# Redesigning a three-helix minibinder against an OmpH family protein, one step at a time

The target is an OmpH family outer membrane protein from a Saprospiraceae bacterium, and the sequence here may be only one domain of it. The binder is a 69-residue minibinder.

Target sequence: MKHLFMVFFLFFIGFTMNGQKNITFINQQVENLEIQLVKKGEHLKLTTLQLEELSKIFNEKFERVQTVLAKYSVKSEVSKEMTKIEDEFTPKVESILTFNQRLALHNERKKPVKSSLE

Starting design: DDDDDDDNGDDGEIMGRALQIWQQFKAGLISRSEARRRLRRLRESVRDNPPLQAFIEAILDLIEARSDQ

Predicted starting complex, target first:
Amino acid sequence: MKHLFMVFFLFFIGFTMNGQKNITFINQQVENLEIQLVKKGEHLKLTTLQLEELSKIFNEKFERVQTVLAKYSVKSEVSKEMTKIEDEFTPKVESILTFNQRLALHNERKKPVKSSLE
Amino acid sequence: DDDDDDDNGDDGEIMGRALQIWQQFKAGLISRSEARRRLRRLRESVRDNPPLQAFIEAILDLIEARSDQ
């Protein structure tokens, strides 16, 4: 067992986790995006570079959502602010994605092949 | 800090889950009734946190306002 190295490594991990309460939000947003991409193909999975850039964008989004929670308690105001946030951050997220990744997200929403008439 | 089952949940987790459900509904991955059910369950998990409850209810309003997806 790595005695002193394990202690230092666990301390470093703990310090990082204590300093970033936004990490769960970021992971949820990234996971949601990757689920939609991977449905269209494993080759559309987010790369490490994309994950790093998206993490910065989603951290900014987290701060905006936190501000909404701190400032508004009326759900109609929260809804309005969240719509603004989604409209602002959607193009930022899409700017990180490749053309094929963006195309996959677009096709998922509309389903271009509808064999059924219903 | 007297207990873990109240508001000790990570606000980021709840916000992220609510947005995830909303985006999956907008993407057509889940129906409106399924999104509503998941958001109600999420709201139950924060029953003593009024700001997060209001947040989740705001997302529910966004789902209801989309008439037909």
């Amino acid at each position: 067992m790595k005695h002193l190295f394990m202690v230092f490594f666990l301390f470093f991990i703990g310090f990082t986790m204590n300093g970033q309460k936004n990490i769960t939000f970021i992971n949820q947003q990234v996971e949601n995006l990757e689920i939609q991409l991977v449905k269209k193909g494993e080759h559309l999975k987010l790369t490490t570079l994309q994950l790093e850039e998206l993490s910065k964008i989603f951290n900014e989004k987290f701060e905006r959502v936190q501000t909404v929670l701190a400032k508004y308690s009326v759900k109609s105001e929260v809804s309005k602010e969240m719509t603004k946030i989604e409209d602002e951050f959607t193009p930022k997220v899409e700017s990180i994605l490749t053309f094929n990744q963006r195309l996959a997200l677009h096709n998922e929403r509309k389903k271009p092949v509808k064999s059924s008439l219903e | 800090d007297d207990d873990d089952d109240d508001d000790n949940g990570d606000d980021g987790e709840i916000m992220g889950r609510a947005l995830q459900i909303w985006q999956q509904f907008k993407a057509g991955l889940i129906s409106r009734s399924e999104a509503r059910r998941r958001l109600r369950r999420l709201r139950e998990s924060v029953r003593d946190n009024p700001p997060l409850q209001a947040f989740i209810e705001a997302i529910l309003d966004l789902i209801e306002a989309r008439s037909d997806q």

The binder sits with helix 1 and helix 3 against the target, while helix 2 stays out of the contact. On helix 1, Met15 and Leu19 press into a greasy patch that includes the target's Phe25, Phe62, Val65 and Leu69. Further along, Trp22, Gln23 and Lys26 gather around the target's Glu86, and Gln20 and Gln24 meet its Asn32. Helix 3 adds Leu52 and Phe55 on the nonpolar patch, then Ala58, Asp61 and Leu62 near the target's Lys75 and Ser79. Leu29, in the loop after helix 1, rests on the target's Gln36 and Lys39.

Both the structures and the verdicts below are computed predictions; nobody has measured binding here. Each step starts from the best design so far, and a substitution is kept only if the prediction improves.

## 1. Aspartate in place of Lys26

Lys26 is on helix 1, where its positive charge forms a salt bridge with the target's Glu86. The substitution puts a negative charge there instead.

Scoring aspartate at 26 suggests much poorer predicted binding to the target, so Lys26 stays. The model can't place the new side chain reliably, so there are no new contacts to read. A likely reason is charge: aspartate can't pair with Glu86 and would tend to repel it.

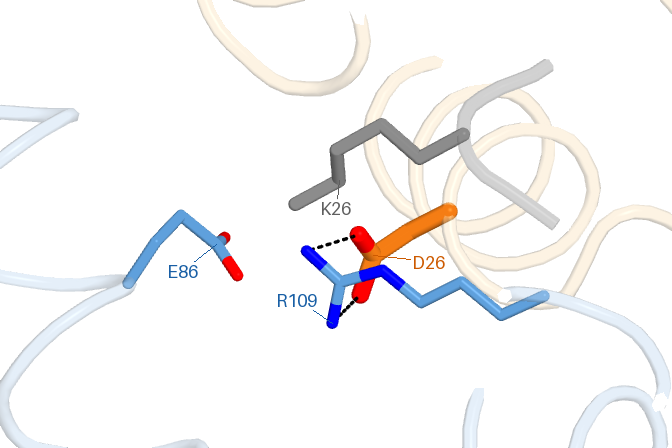
Aspartate in place of Lys26, with the old side chain in gray, the new one in orange and the target's Glu86 and Arg109 in blue. The close-ups each come from a single predicted structure, whose polar contacts are dashed; the discussion ignores those that don't recur across predictions.

## 2. Glutamine in place of Glu13

Glu13 is near the start of helix 1 and packs against the target's Thr24. Glutamine is almost the same size but carries no charge.

Binding was evaluated by prediction for this substitution, which neither helps nor hurts; the best design so far is unchanged. Gln13 still packs against Thr24, and the binder's Gln20 picks up a side-chain hydrogen bond to the backbone of the target's Gln28. Glu13 has no charged partner in this pose, which may be why losing its charge costs little.

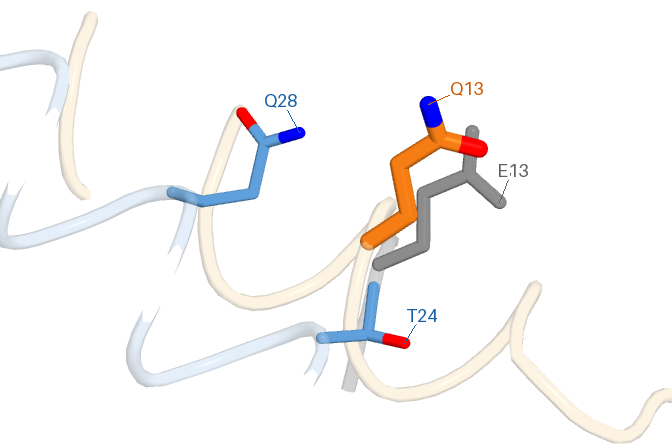
Glutamine in place of Glu13, shown with the target's Thr24 and Gln28.

## 3. Lysine in place of Gln20, with glutamine in place of Ala58

Two substitutions arrive together. Gln20, on helix 1, packs against the target's Asn32. Ala58, on helix 3, packs against Lys75, Val78 and Ser79 of the target, and its backbone hydrogen-bonds to Ser79.

Under this pair, predicted affinity for the target goes down sharply, and neither change is kept. Neither new side chain gets a dependable position, so the contacts don't explain the drop, and the pair can't tell us which substitution is responsible.

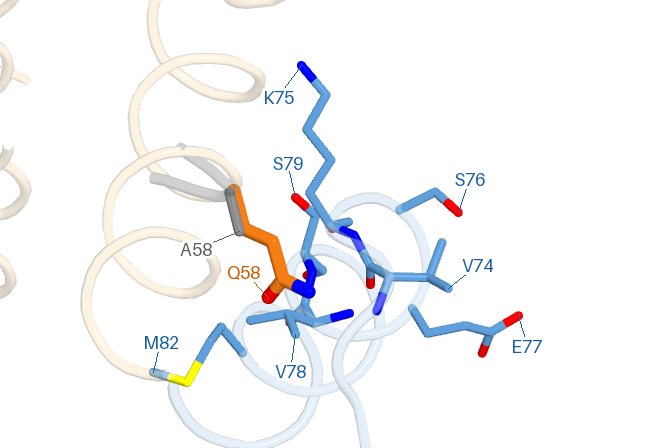
Glutamine in place of Ala58, with the variant laid onto the earlier design's pose, near the target's Val74, Lys75, Ser76, Glu77, Val78, Ser79 and Met82.

## 4. Leucine in place of Ala27

Ala27 is close to the end of helix 1. Its small side chain only grazes the target's Gln36 and Arg109.

Scoring leucine at 27 suggests much better predicted binding to the target, and this becomes the best design so far. Leu27 packs against the target's Asn32 and Leu33, and its backbone hydrogen-bonds to Gln36. Nearby, Trp22 gains a hydrogen bond to Glu86, and Gln23's side chain gains one to the backbone of Gln29. Glu13 lets go of Thr24. The likely reason is size: leucine has enough nonpolar surface to reach Leu33, and alanine doesn't.

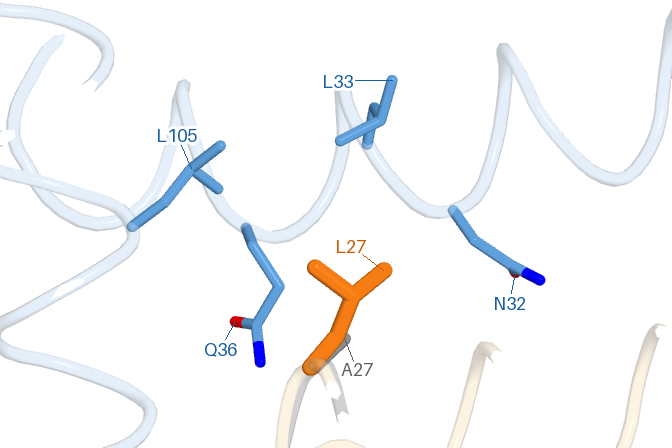
Leucine in place of Ala27, with the old binder laid onto the new pose, near the target's Asn32, Leu33, Gln36 and Leu105.

## 5. Isoleucine in place of Met15, with proline in place of Ser67

Met15, on helix 1, packs against the target's Phe62, Val65, Gln66 and Leu69. Ser67 is in the tail after helix 3 and has no lasting contact with the target.

Binding was evaluated by prediction for this pair, which helps, so both substitutions are carried forward. Ile15 touches the same four residues, and Pro67 still touches nothing. Elsewhere, Leu19's backbone gains a hydrogen bond to Gln29, Pro51 reaches Leu69 and Ala54 reaches Val78. The gain belongs to the pair, as nothing here separates the two.

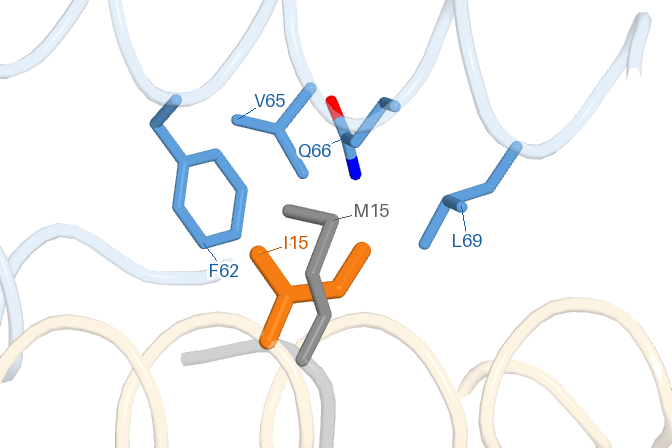
Isoleucine in place of Met15, shown with the target's Phe62, Val65, Gln66 and Leu69.

## 6. Methionine in place of Glu13

In the current pose, Glu13 makes only light contact with the target's Phe25. Methionine swaps its charge for a flexible nonpolar chain.

Under this substitution, predicted affinity for the target holds steady, and Glu13 stays. Met13 finds no lasting contact of its own. With so little touching the target before or after, a flat result is what you'd expect.

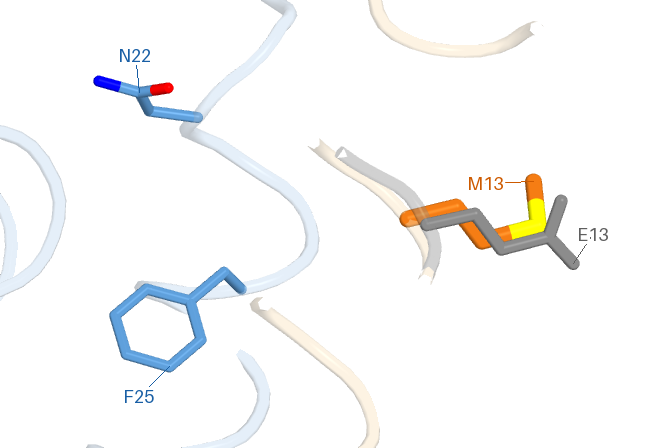
Methionine in place of Glu13, shown with the target's Asn22 and Phe25.

## 7. Phenylalanine in place of Leu19

Leu19 is in the middle of helix 1's contact face, where its backbone hydrogen-bonds to the target's Gln29. Phenylalanine is larger and aromatic.

Scoring phenylalanine at 19 suggests much poorer predicted binding to the target, and Leu19 stays. Phe19 actually touches more, packing against Phe25, Lys61, Val65 and Glu86, but the whole binder shifts. Ile15 loses Gln66 and Leu69, two of its partners. The extra bulk probably can't be housed without disturbing its neighbors.

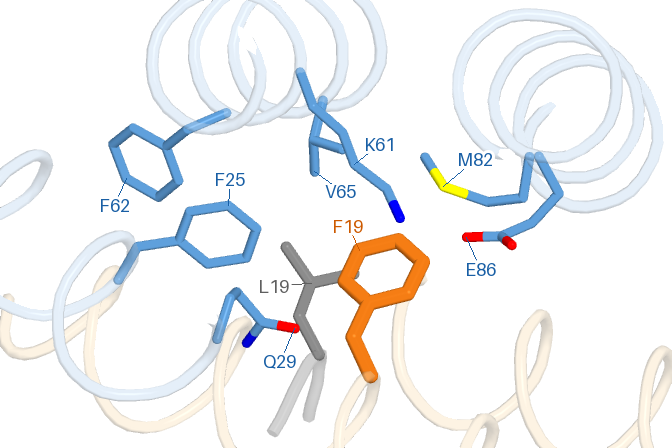
Phenylalanine in place of Leu19, shown with the target's Phe25, Gln29, Lys61, Phe62, Val65, Met82 and Glu86.

## 8. Leucine in place of Ile15

Ile15 packs against the target's Phe62, Val65, Gln66 and Leu69. Leucine has the same number of atoms, branched differently.

Binding was evaluated by prediction for this substitution, which hurts it badly, so Ile15 stays. Leu15 keeps all four partners. Around it, Leu19 gains Val65 but loses its backbone hydrogen bond to Gln29, and Pro51 lets go of Leu69. The contacts don't account for so large a drop; side-chain shape may matter here in a way they don't capture.

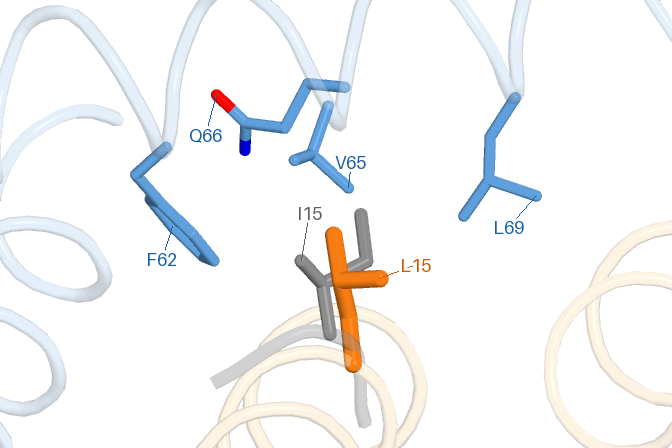
Leucine in place of Ile15, shown with the target's Phe62, Val65, Gln66 and Leu69.

## 9. Alanine in place of Leu27, with threonine in place of Ile59

Leu27 packs against the target's Asn32 and Leu33, with its backbone hydrogen-bonded to Gln36. Ile59, on helix 3, only brushes Met82.

Under this pair, predicted affinity for the target goes down a long way, and neither change is kept. Ala27 has no lasting contact, Thr59 still brushes Met82, and the binder shifts. The loss of Leu27's nonpolar packing is the likelier cause, given step 4, but the threonine isn't ruled out.

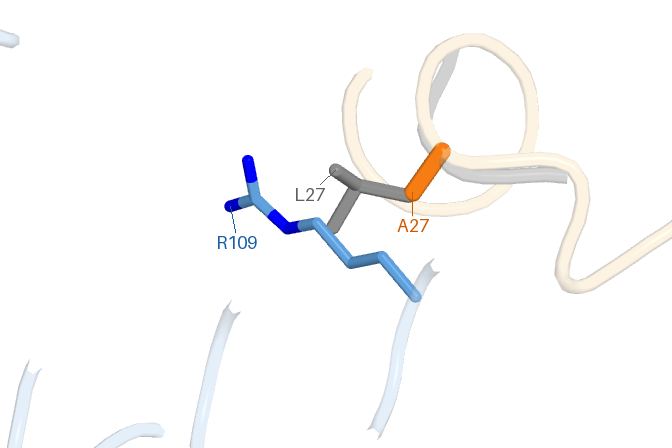
Alanine in place of Leu27, with the old binder laid onto the new pose, near the target's Arg109.

## 10. Valine in place of Gln20

Gln20 now packs against the target's Gln28. Valine is smaller and nonpolar.

Scoring valine at 20 suggests better predicted binding to the target, and this is the new best design so far. Val20 packs against Phe25 instead. Leu19 gains Val65 while giving up its backbone hydrogen bond to Gln29. A nonpolar side chain probably suits the aromatic Phe25 better than a polar one.

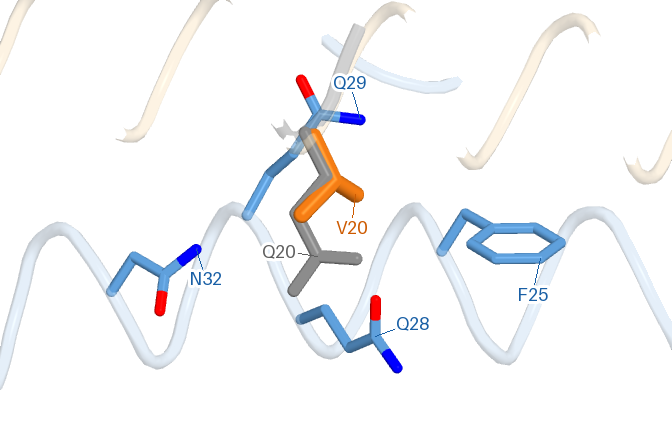
Valine in place of Gln20, shown with the target's Phe25, Gln28, Gln29 and Asn32.

## 11. Lysine in place of Trp22

Trp22, on helix 1, both packs against the target's Glu86 and hydrogen-bonds to it. Lysine offers a positive charge to the same acid.

Binding was evaluated by prediction for this substitution, which hurts it, so Trp22 stays. Lys22 barely meets Glu86, and the binder shifts: Glu13 and Arg17 both lose Phe25. The opposite charge apparently doesn't make up for the lost aromatic surface.

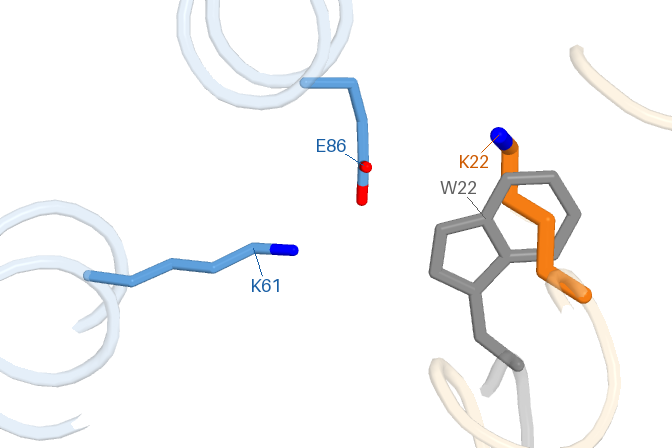
Lysine in place of Trp22, shown with the target's Lys61 and Glu86.

## 12. Methionine in place of Leu29

Leu29, in the loop after helix 1, packs against the target's Asn32 and Gln36.

Under this substitution, predicted affinity for the target holds steady, and Leu29 stays. Met29 packs against the same two residues. Both side chains are nonpolar and similar in size, which probably explains the tie.

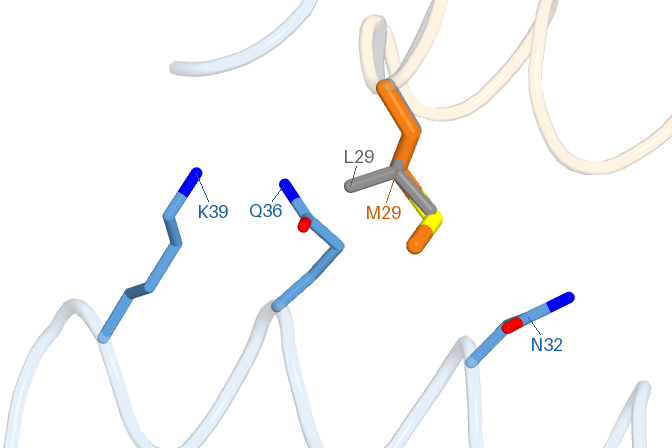
Methionine in place of Leu29, shown with the target's Asn32, Gln36 and Lys39.

## 13. Valine in place of Ala58

Ala58, on helix 3, packs against the target's Val78 and Ser79. Valine adds a little nonpolar bulk.

Scoring valine at 58 suggests essentially unchanged predicted binding to the target, and Ala58 stays. Val58 keeps both partners and adds Met82, but Ala54 loses Val78 and Gln69 loses Arg109. The gain and the losses may simply offset each other.

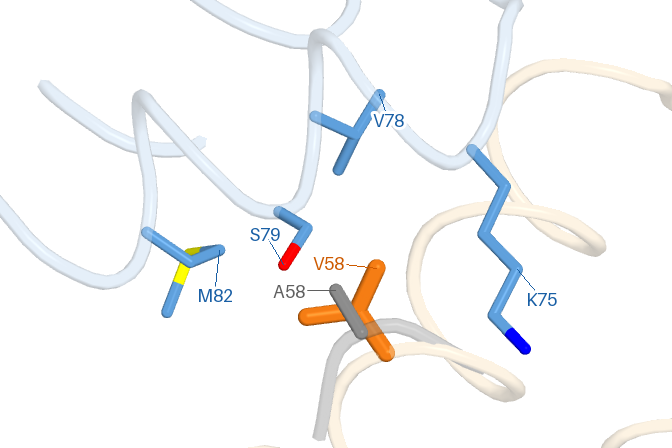
Valine in place of Ala58, shown with the target's Lys75, Val78, Ser79 and Met82.

## 14. Histidine in place of Gln23

Gln23's side chain hydrogen-bonds to the backbone of the target's Gln29 and to Asn32, and also packs against Gln29.

Binding was evaluated by prediction for this substitution, which hurts it, so Gln23 stays. His23 hydrogen-bonds to Glu86 instead, and the binder shifts, with Ile15 losing Gln66. One new polar contact probably doesn't repay the ones given up.

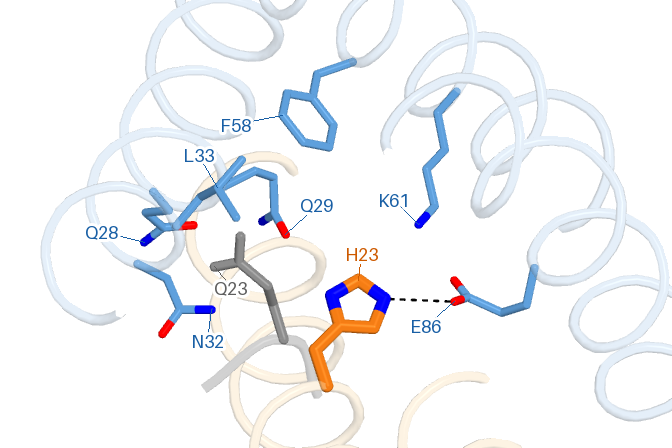
Histidine in place of Gln23, shown with the target's Gln28, Gln29, Asn32, Leu33, Phe58, Lys61 and Glu86.

## 15. Tryptophan in place of Leu19

Leu19 now packs against the target's Phe62 and Val65. Tryptophan is the largest side chain available.

Under this substitution, predicted affinity for the target goes down sharply, and Leu19 stays. Trp19 packs against Lys61, Val65, Met82, Ile85 and Glu86 and hydrogen-bonds to Glu86, yet the binder shifts and Ile15 loses Gln66. As with phenylalanine, the likely problem is size.

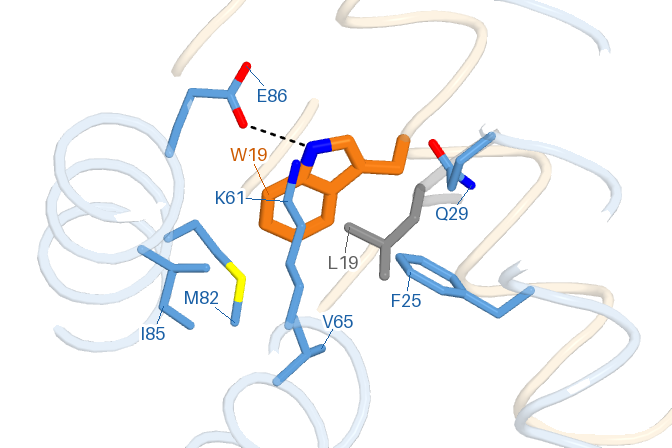
Tryptophan in place of Leu19, shown with the target's Phe25, Gln29, Lys61, Val65, Met82, Ile85 and Glu86.

## 16. Asparagine in place of Gly12, with tyrosine in place of Phe55

Gly12, at the start of helix 1, barely reaches the target's Phe25 and Phe62. Phe55, on helix 3, packs against Val65, Leu69 and Met82.

Scoring the pair suggests no real change in predicted binding to the target, so neither is kept. Asn12 packs against Phe62 and hydrogen-bonds to Gln66, and Tyr55 keeps all three of Phe55's partners. The contacts don't show why the additions bring no benefit.

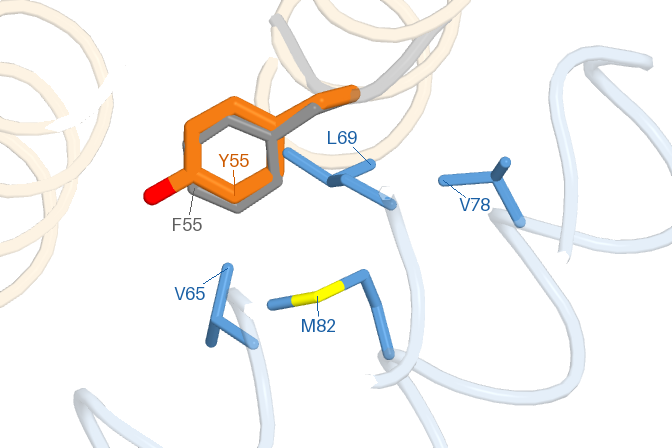
Tyrosine in place of Phe55, shown with the target's Val65, Leu69, Val78 and Met82.

## 17. Asparagine in place of Gly12

This is the Gly12 substitution alone, starting from the same faint contact with Phe25 and Phe62.

Binding was evaluated by prediction for this substitution, which neither helps nor hurts, and Gly12 stays. Asn12 again packs against Phe62 and hydrogen-bonds to Gln66. Polar contacts at an edge often replace contacts with water, which may be why they add so little.

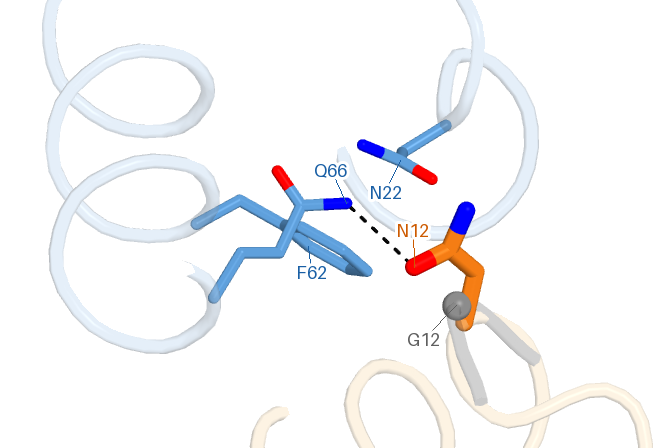
Asparagine in place of Gly12, shown with the target's Asn22, Phe62 and Gln66.

## 18. Phenylalanine in place of Ile15

Ile15 still packs against the target's Phe62, Val65, Gln66 and Leu69. Phenylalanine is bulkier and aromatic.

Under this substitution, predicted affinity for the target goes down, and Ile15 stays. Phe15 holds the same four partners, while Ala54 on helix 3 loses Val78. The pocket may have little room for a ring.

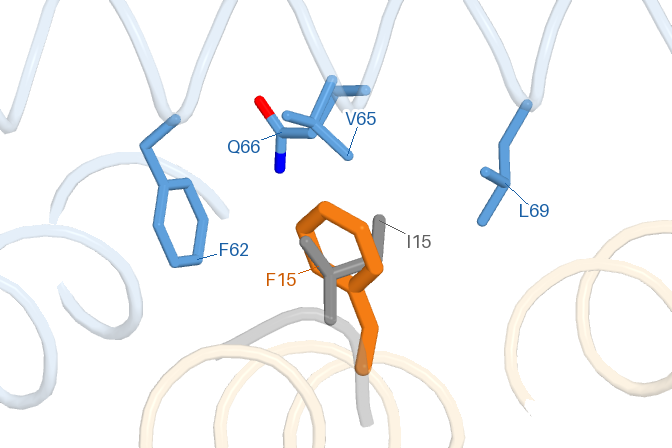
Phenylalanine in place of Ile15, shown with the target's Phe62, Val65, Gln66 and Leu69.

## 19. Glutamine in place of Glu13, on the newer design

Glu13 now has a charged partner, forming a salt bridge with the target's Lys21 while packing against Phe25.

Scoring glutamine at 13 suggests about the same predicted binding to the target, so Glu13 stays. Gln13 keeps Phe25 and loses the salt bridge, which seems to be worth little here.

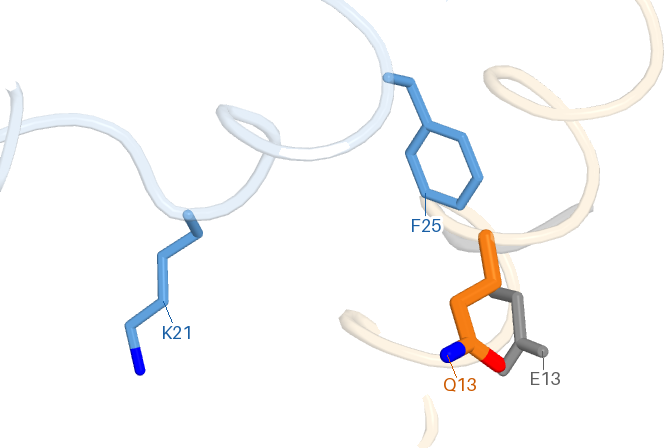
Glutamine in place of Glu13, shown with the target's Lys21 and Phe25.

## The best design overall

The best design overall is the one from step 10. It carries Ile15, Val20, Leu27 and Pro67, and is predicted to bind far better than the starting design.

Final design: DDDDDDDNGDDGEIIGRALVIWQQFKLGLISRSEARRRLRRLRESVRDNPPLQAFIEAILDLIEARPDQ

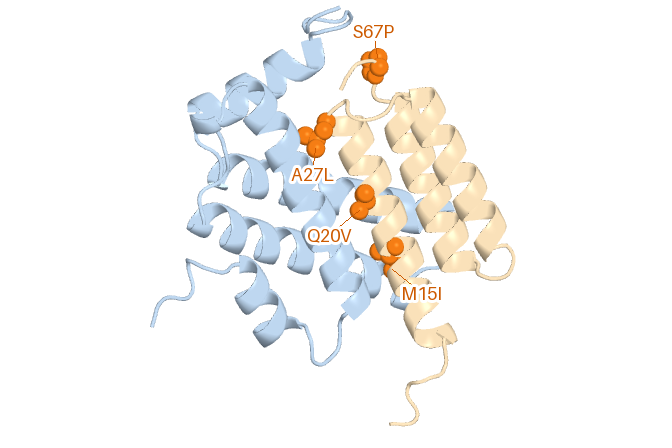
The whole final complex, with the target in pale blue, the binder in pale orange and the side chains that differ from the start as orange spheres.

## What this target wants from a binder

The predictions favor a helix whose nonpolar side chains are matched in size to the target's patch. Position 27 wants leucine, facing the target's Asn32 and Leu33; gaining it brings a large predicted improvement, and the pair that removes it falls far back. Position 19 wants leucine, since both larger aromatics shift the binder. Position 15, against Phe62, Val65, Gln66 and Leu69, favors isoleucine over leucine or phenylalanine; its advantage over methionine is less certain, because proline at 67 came with it. Position 20 does well with valine against Phe25.

Around the target's Glu86, the predictions favor tryptophan at 22 and a positive charge at 26, where aspartate fares badly. Gln23 is worth keeping for its hydrogen bonds to Gln29 and Asn32.

Other positions are forgiving. Position 13 accepts glutamate, glutamine or methionine, 12 accepts glycine or asparagine, and 29 accepts leucine or methionine. On helix 3, valine matches alanine at 58, while glutamine there remains in doubt because it was tried only alongside lysine at 20. Tyrosine seems tolerated at 55.

Above all, avoid oversized side chains at 15 and 19, and don't judge a substitution by its new contacts alone: several gain partners and are still predicted to bind worse.